# Fitting a minibinder to a DUF4219 domain-containing protein

How does a small protein cover a greasy surface without stranding the charged groups beside it? That is the problem at this site on the DUF4219 domain-containing protein from Peronospora matthiolae, where leucine, methionine, isoleucine and alanine lie among acidic and other polar residues.

The target sequence: MSPKNDSGFKVEPFDGSNYGLWSYKMKMYLMSKGLWGAIAGDETTSAAKEQQAHAAIVLNLRDSQLMHVIDSATAREAWGRLARFHHSHDMANRLC

The starting 63-residue minibinder: MELSKFAKDLMGNGKDYLKYYKIDKKDLKRFVKKVFKENGKKVSKKKVKKIAKRLLKLIKNFL

In silico complex, binder last:
């Protein structure tokens, strides 16, 4: 079992480009830490995990993207705001 | 201050980094105001204070 990337965490801070790739990598990170439940609305998510998920999302954004989530109260709210902003520019899923 | 760069340093250095780099609530308030300004958005003093407090809590609990 290899140690997970401590300082080599491969999710680059989101700068507004390649949301699909960034969000995929961020989701994988959150799942690997057992934090995805906070995003998925799992009621069994502890407060500590909720805060860790929230911090992971917020702290992996460039300043220009941080404004979308900077006043969010939860990880799910922050994630949803990013997805909604991206979704309003990328409606392909609605057309499929 | 770039929050994402600070977060990477924190992840690489853990809680020992917090020993050497003390984040002040005043600095976070300034950072929050900068973020809104650079995005052309207005923000009240009350909201800046609330967000800065939340960010400080997130940073302290990130580890």
């Amino acid at each position: 079992m290899s140690p997970k990337n401590d300082s080599g965490f491969k999710v680059e801070p989101f700068d507004g480009s390649n949301y699909g790739l960034w969000s995929y990598k961020m989701k994988m990170y959150l799942m690997s830490k057992g934090l995805w439940g906070a995003i998925a609305g799992d009621e069994t998510t502890s407060a500590a995990k909720e805060q860790q998920a929230h911090a992971a999302i917020v702290l992996n954004l460039r300043d220009s993207q941080l404004m979308h989530v900077i006043d969010s109260a939860t990880a799910r709210e922050a994630w949803g705001r990013l997805a909604r902003f991206h979704h309003s520019h990328d409606m392909a899923n609605r057309l499929c | 201050m770039e929050l994402s760069k600070f977060a990477k340093d924190l992840m690489g250095n853990g809680k020992d980094y917090l020993k050497y780099y003390k984040i002040d609530k005043k600095d976070l308030k300034r950072f929050v105001k900068k973020v809104f300004k650079e995005n052309g958005k207005k923000v009240s003093k009350k909201k800046v204070k609330k967000i800065a407090k939340r960010l400080l809590k997130l940073i302290k609990n990130f580890l």

All structures and binding changes here are computed by a model that scores predicted interfaces, not measured. Each variant is built from the best design so far and compared with it.

## G12N

What happens when the binder's loop residue Gly12 becomes asparagine?

Prediction: Predicted affinity holds steady. Glycine has no stable contact, and the new amide only grazes target Lys4. The starting design stays.

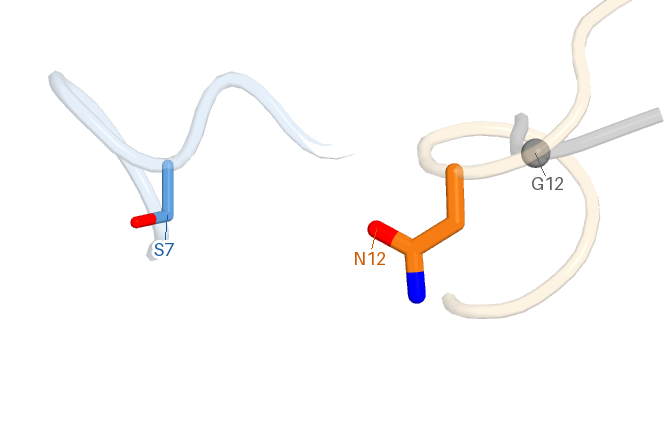
G12N near target Ser7, with the old residue gray, the new one orange and target residues blue. Dashes in these pictures mark polar contacts in a single prediction; some don't hold up in repeat predictions, and the text doesn't count them.

## V32E/L55I/F62K

How do two new charges and a leucine-to-isoleucine swap fare?

Prediction: Predicted affinity falls sharply, and no reliable pose emerges. Binder Val32 and Leu55 originally rest against target Ile70, while Phe62 covers target Ala55, Ala56 and Leu59. Burying charges on these nonpolar patches is probably costly, though no single substitution can be blamed.

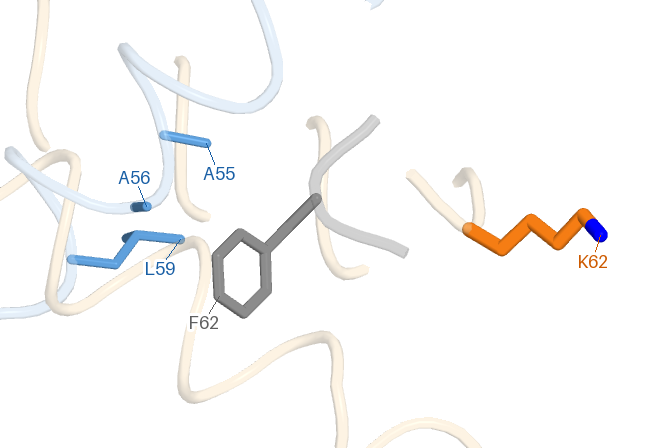
F62K laid onto the earlier design's pose, beside target Ala55, Ala56 and Leu59.

## S4A/G12E/R54K/L55V

What about shortening three helical side chains and adding a loop glutamate?

Prediction: This variant is predicted to bind worse, and its placement is uncertain. Binder Arg54 originally hydrogen-bonds to the backbone of target Asp71 and Ser72, which lysine may not reproduce. Ala4 and Val55 could also loosen packing against target Pro13 and Ile70, respectively.

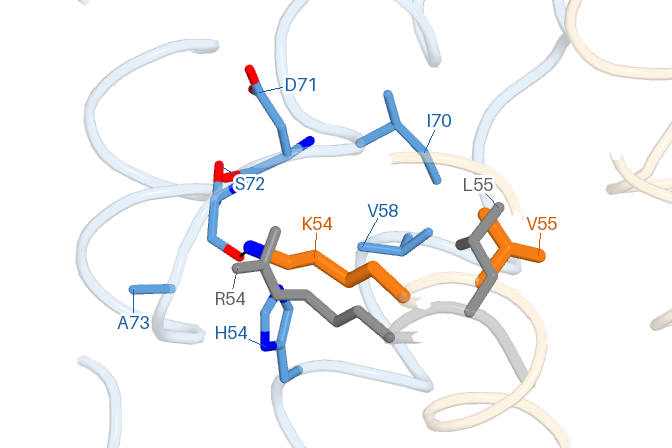
R54K and L55V with target His54, Val58 and Ile70 through Ala73.

## D9G/M11R/F62Y

What do glycine, arginine and tyrosine do at three loop positions?

Prediction: The score is about level. Binder Arg11 hydrogen-bonds to target Asn60, where methionine had no lasting contact. Tyr62 keeps phenylalanine's partners, and position 9 stays unengaged. The extra bond brings no evident net gain, and the variant is set aside.

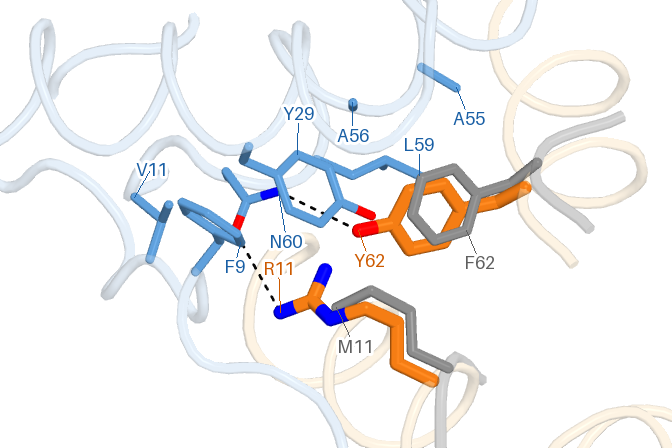
F62Y and M11R among target residues including Ala55, Leu59 and Asn60.

## N61T

Does threonine in place of Asn61, in binder helix 4, matter?

Prediction: Predicted affinity is essentially unchanged. A hydrogen bond to target Gln51 gives way to packing against Gln51 and Gln52, apparently an even trade. Asparagine stays.

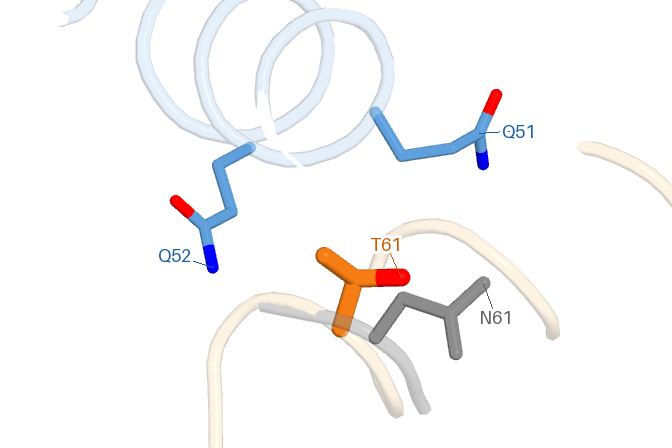
N61T beside target Gln51 and Gln52.

## G12T

What if binder Gly12 takes a branched side chain?

Prediction: The variant scores much like the start and is not kept. Neither glycine nor threonine holds a contact, suggesting, as asparagine did, that this loop position contributes little.

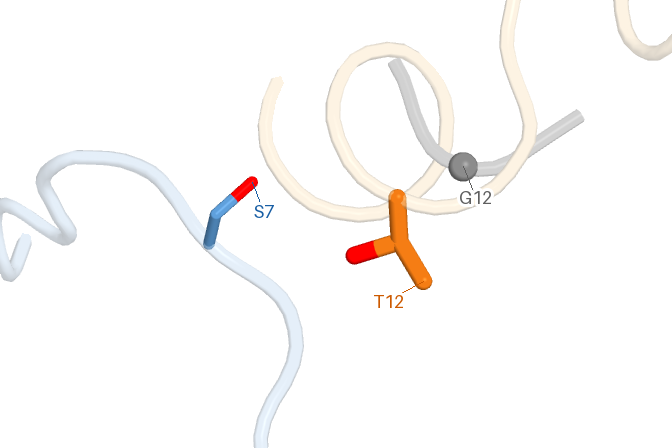
G12T near target Ser7.

## E2M/K8F/N39S/F62L

How does the binder respond when two charges become hydrophobic and two other side chains shrink?

Prediction: Predicted affinity decreases, with no dependable pose. Binder Lys8 originally forms a salt bridge with target Glu12, which phenylalanine cannot do. That loss, with smaller residues facing target Met67 and Leu59, may outweigh any relief from removing Glu2's charge near target Asp63.

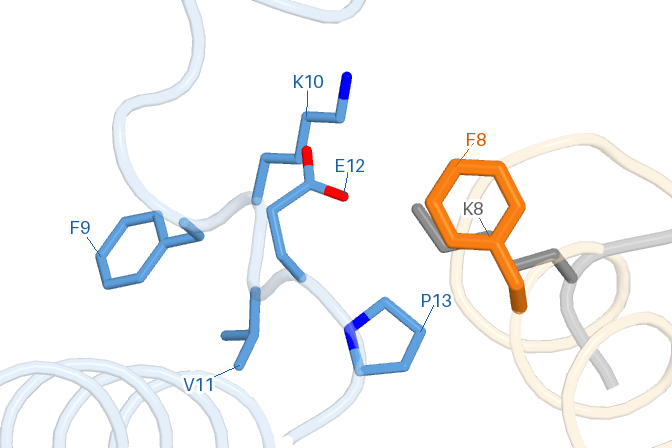
K8F beside target Phe9 through Pro13.

## K8R/F31S/K41R/F62V

What follows from turning two lysines into arginines and replacing two phenylalanines?

Prediction: The result is far inferior by the score and cannot be placed reliably. Charge is conserved, so suspicion falls on the lost rings: binder Phe31 against target Asp63 and Leu66, and Phe62 over the target's alanine pair and Leu59. Serine and valine offer much less surface.

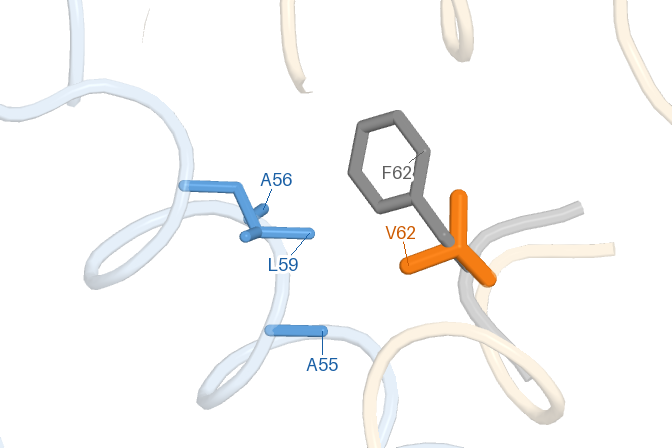
F62V with target Ala55, Ala56 and Leu59.

## I51L

Does moving the side-chain branch at binder position 51, in helix 4, change anything?

Prediction: Predicted affinity stays about the same. Both isomers lie against target Ile70 and Asp71. Binder Glu2 and Lys34 gain salt bridges to target Arg62 and Asp63, while Val35 loses target Ile70, perhaps offsetting them. Isoleucine remains.

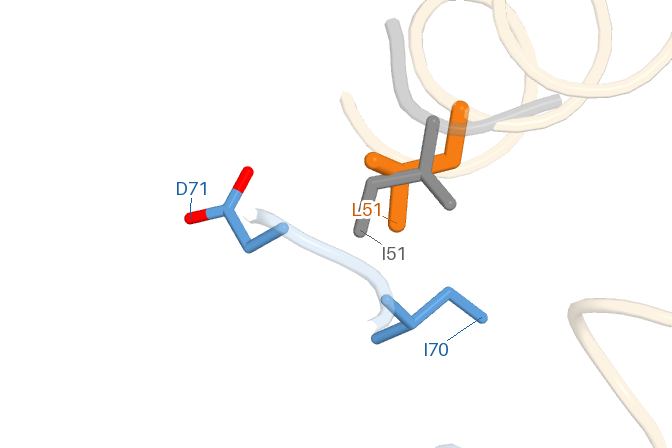
I51L against target Ile70 and Asp71.

## F62Y

What does adding a hydroxyl to binder Phe62 do on its own?

Prediction: The score hardly moves. Tyrosine covers the same target Ala55, Ala56 and Leu59, suggesting that the ring does the work. The start remains the best design so far.

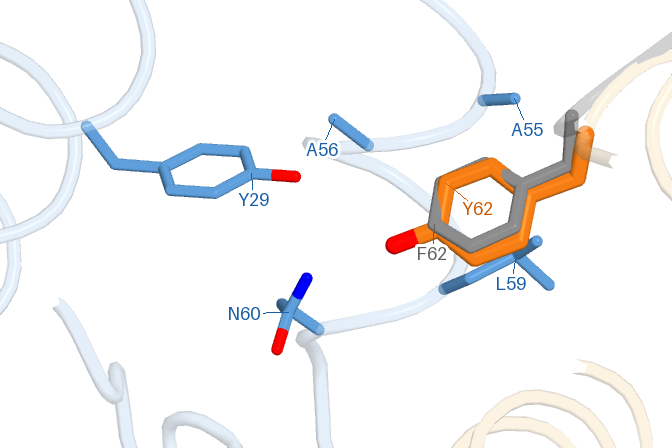
F62Y with target Tyr29, Ala55, Ala56, Leu59 and Asn60.

## S4A/R54T/L58V/F62H

How do four smaller side chains, three near the binder's C-terminus, fare?

Prediction: Predicted affinity falls, leaving the pose unresolved. Threonine probably cannot reach the target backbone as Arg54 does. Valine may cover less of target His54, Ala55 and Val58 than binder Leu58, and histidine brings polarity to Phe62's nonpolar patch.

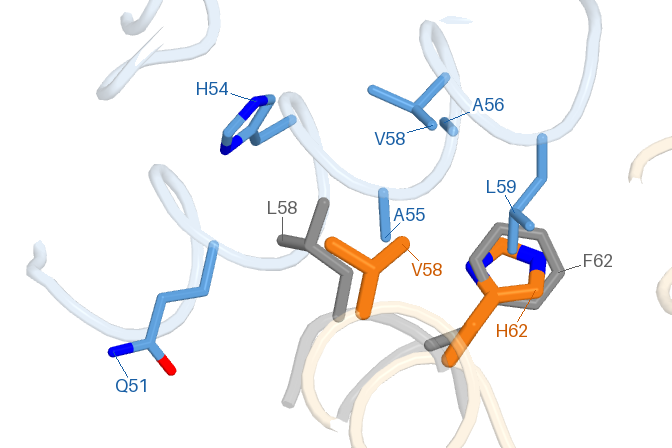
L58V and F62H near target His54, Ala55, Val58 and Leu59.

## K47R/I51M/K57L

What comes of three substitutions along binder helix 4?

Prediction: The variant is inferior by the score and has no trustworthy pose. Originally, Lys47 pairs with target Asp71, Ile51 meets target Ile70 and Asp71, and Lys57 brushes target Gln51. These contacts do not single out a cause.

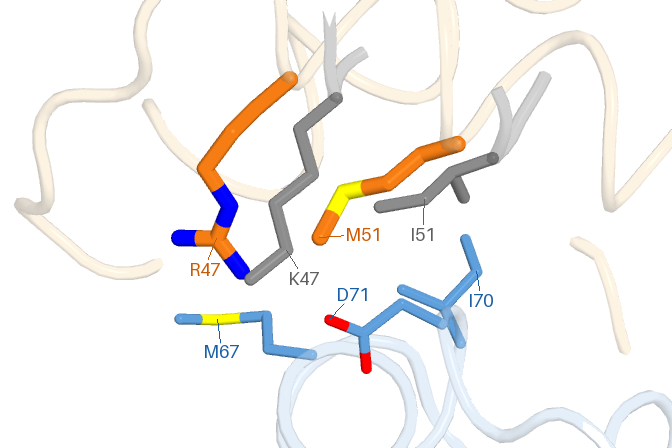
I51M and K47R with target Met67, Ile70 and Asp71.

## A7G/M11K/F31Y

What if binder helix 1 loses a methyl, a loop gains lysine and helix 3 gains a hydroxyl?

Prediction: Predicted affinity rises, making this the best design so far. Tyr31 keeps the ring's packing against target Asp63 and Leu66 and adds a hydrogen bond to Asp63. Lys11 bonds to the backbone of target Phe9, which methionine did not engage. Either bond could outweigh Gly7's reduced contact with target Leu59. All three substitutions carry forward.

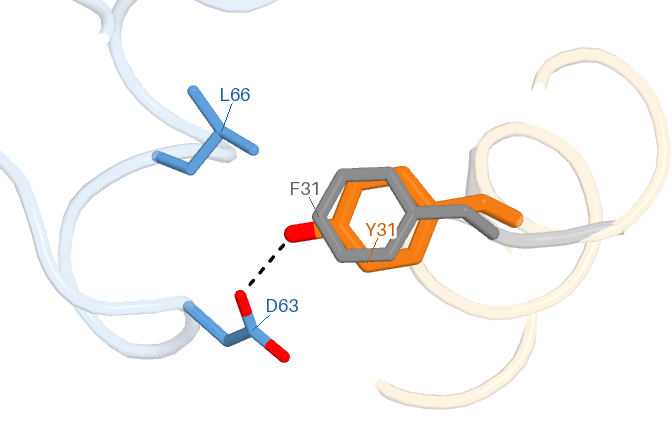
F31Y beside target Asp63 and Leu66.

## L3I/Y31M/F36L/L55V

What happens with different nonpolar side chains at four helical positions?

Prediction: This variant is predicted to bind much worse, and its pose is unsettled. Methionine cannot replace Tyr31's hydrogen bond to target Asp63, and leucine may cover target Met67 and Ile70 less well than Phe36. Ile3 and Val55 branch near the backbone, which helices generally favor less.

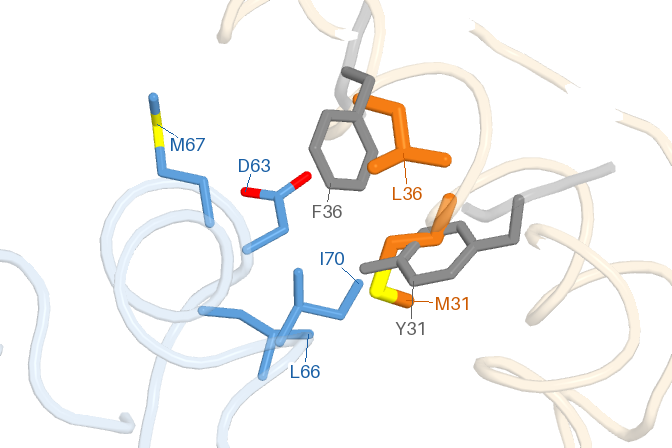
Y31M and F36L with target Asp63, Leu66, Met67 and Ile70.

## K34R

How does arginine compare with Lys34 in binder helix 3?

Prediction: The two score about equally. A glancing contact with target Asp63 becomes a salt bridge, whose benefit may be offset by the cost of shedding water. The variant is not adopted.

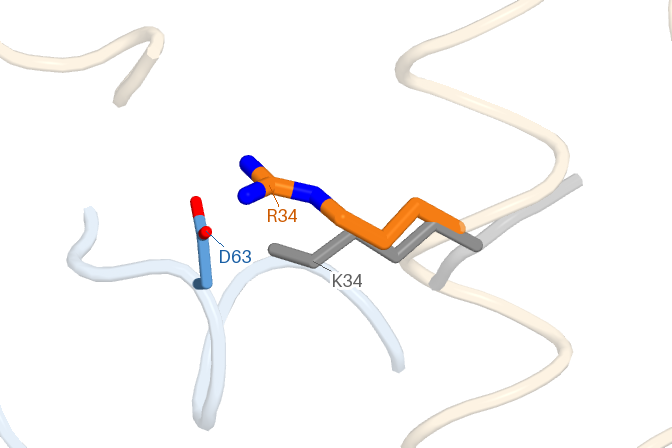
K34R beside target Asp63.

## L3G/F36Y/I51F

What results from removing one side chain and enlarging two?

Prediction: Predicted affinity decreases. Gly3 gives up leucine's packing against target Leu59 and Leu66, a plausible cause. Tyr36 and Phe51 keep their positions' partners, but other contacts vanish, including binder Lys47's salt bridge to target Asp71.

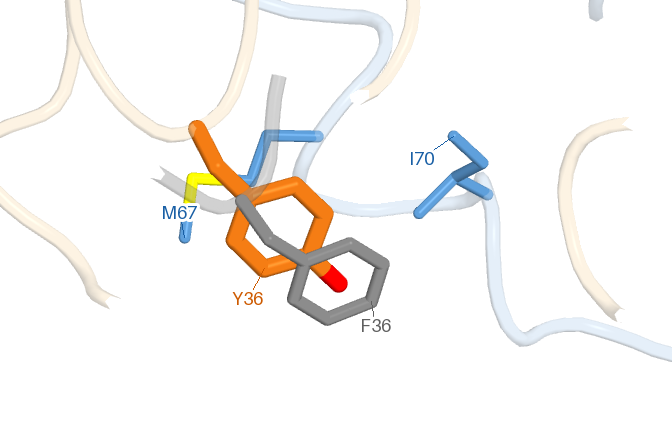
F36Y against target Met67 and Ile70.

## L10P/K47R/R54E

How does a charge reversal in helix 4 fare alongside a new arginine and a loop proline?

Prediction: Binding is predicted to be worse. Glu54 loses arginine's hydrogen bond to the target Ser72 backbone and its packing against Ala73, the likeliest explanation. Arg47 still pairs with target Asp71 and position 10 remains unengaged, while binder Ile59 leaves target Leu59.

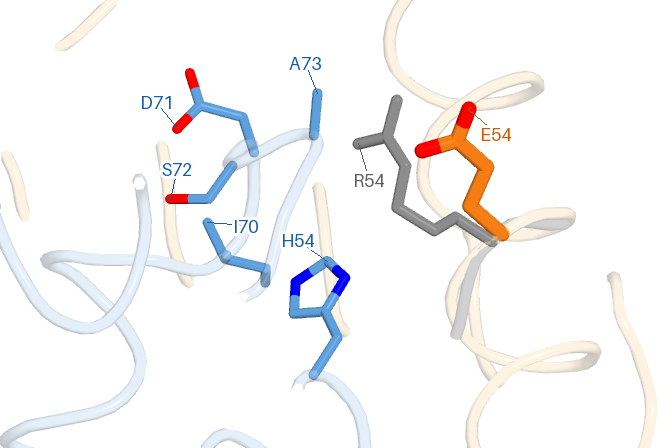
R54E with target His54 and Ile70 through Ala73.

## L63P

What does proline do at the binder's last position?

Prediction: Predicted affinity increases greatly, giving a new best design so far. Leucine has no persistent contact, and proline merely skims target Gln52. Binder Lys57's backbone replaces Asn61 in bonding to target Gln51, Glu2 meets target Asp63, and Ile59 loses target Leu59. These shifts hardly explain so large a gain; proline may steady the tail beside Phe62.

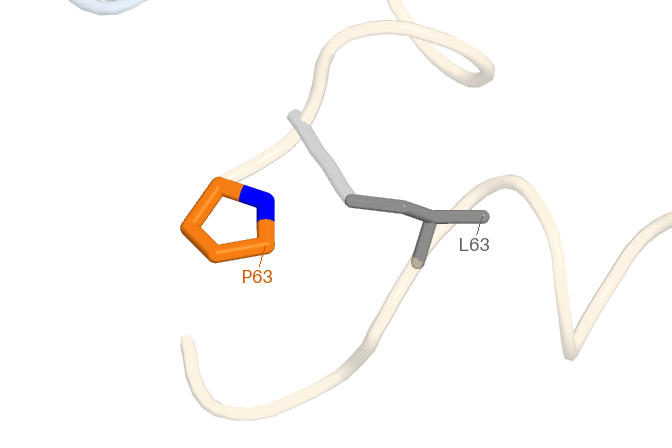
L63P, with the old binder laid onto the new pose and no target residue close enough to draw.

## R30K/K34R/V35I/K41I

What about three conservative swaps in helix 3, plus isoleucine in the following loop?

Prediction: The variant is superior by the score, and all four substitutions are kept. Ile35 offers more surface to valine's partners, target Asp63, Met67 and Ile70, possibly fitting more snugly. Arg34 preserves a bridge to target Asp63 that lysine now also makes, Ile41 retreats from target Met67, and position 30 stays unengaged. Binder Glu38 no longer sits close to target Asp63, which may ease repulsion.

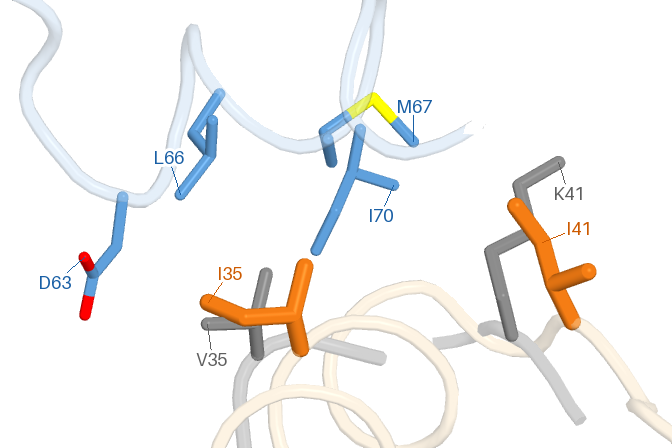
V35I and K41I with target Asp63, Leu66, Met67 and Ile70.

## What this target wants

The best design overall carries A7G/M11K/R30K/F31Y/K34R/V35I/K41I/L63P and is predicted to bind far better than the start, with a confidently modelled interface.

Its sequence: MELSKFGKDLKGNGKDYLKYYKIDKKDLKKYVKRIFKENGIKVSKKKVKKIAKRLLKLIKNFP

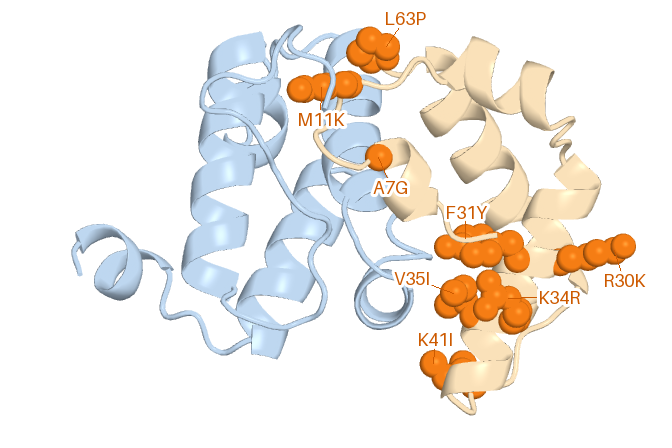
The final complex, with the target pale blue, the binder pale orange and side chains that differ from the start as orange spheres.

The predictions favor hydrophobic cover over two patches. Binder Leu3, Leu58 and Phe62 lie around target Ala55 and Leu59, with either phenylalanine or tyrosine suiting position 62. Binder Val32, Ile35, Phe36 and Ile51 surround target Ile70. In the final model, binder Leu10 also nestles against target Val11, Met26 and Tyr29.

At the polar edges, they favor hydrogen-bond donors and positive charges: Tyr31 and Arg34 for target Asp63, Lys8 for target Glu12, Lys47 for target Asp71, and Arg54 for the target Ser72 backbone. They also favor a terminal proline, the only gain traced to a single substitution.

The predictions argue against charging the nonpolar patches, removing the rings at binder positions 31 and 62, or shortening Leu3, Arg54 or Leu55, although each warning comes from variants with several substitutions.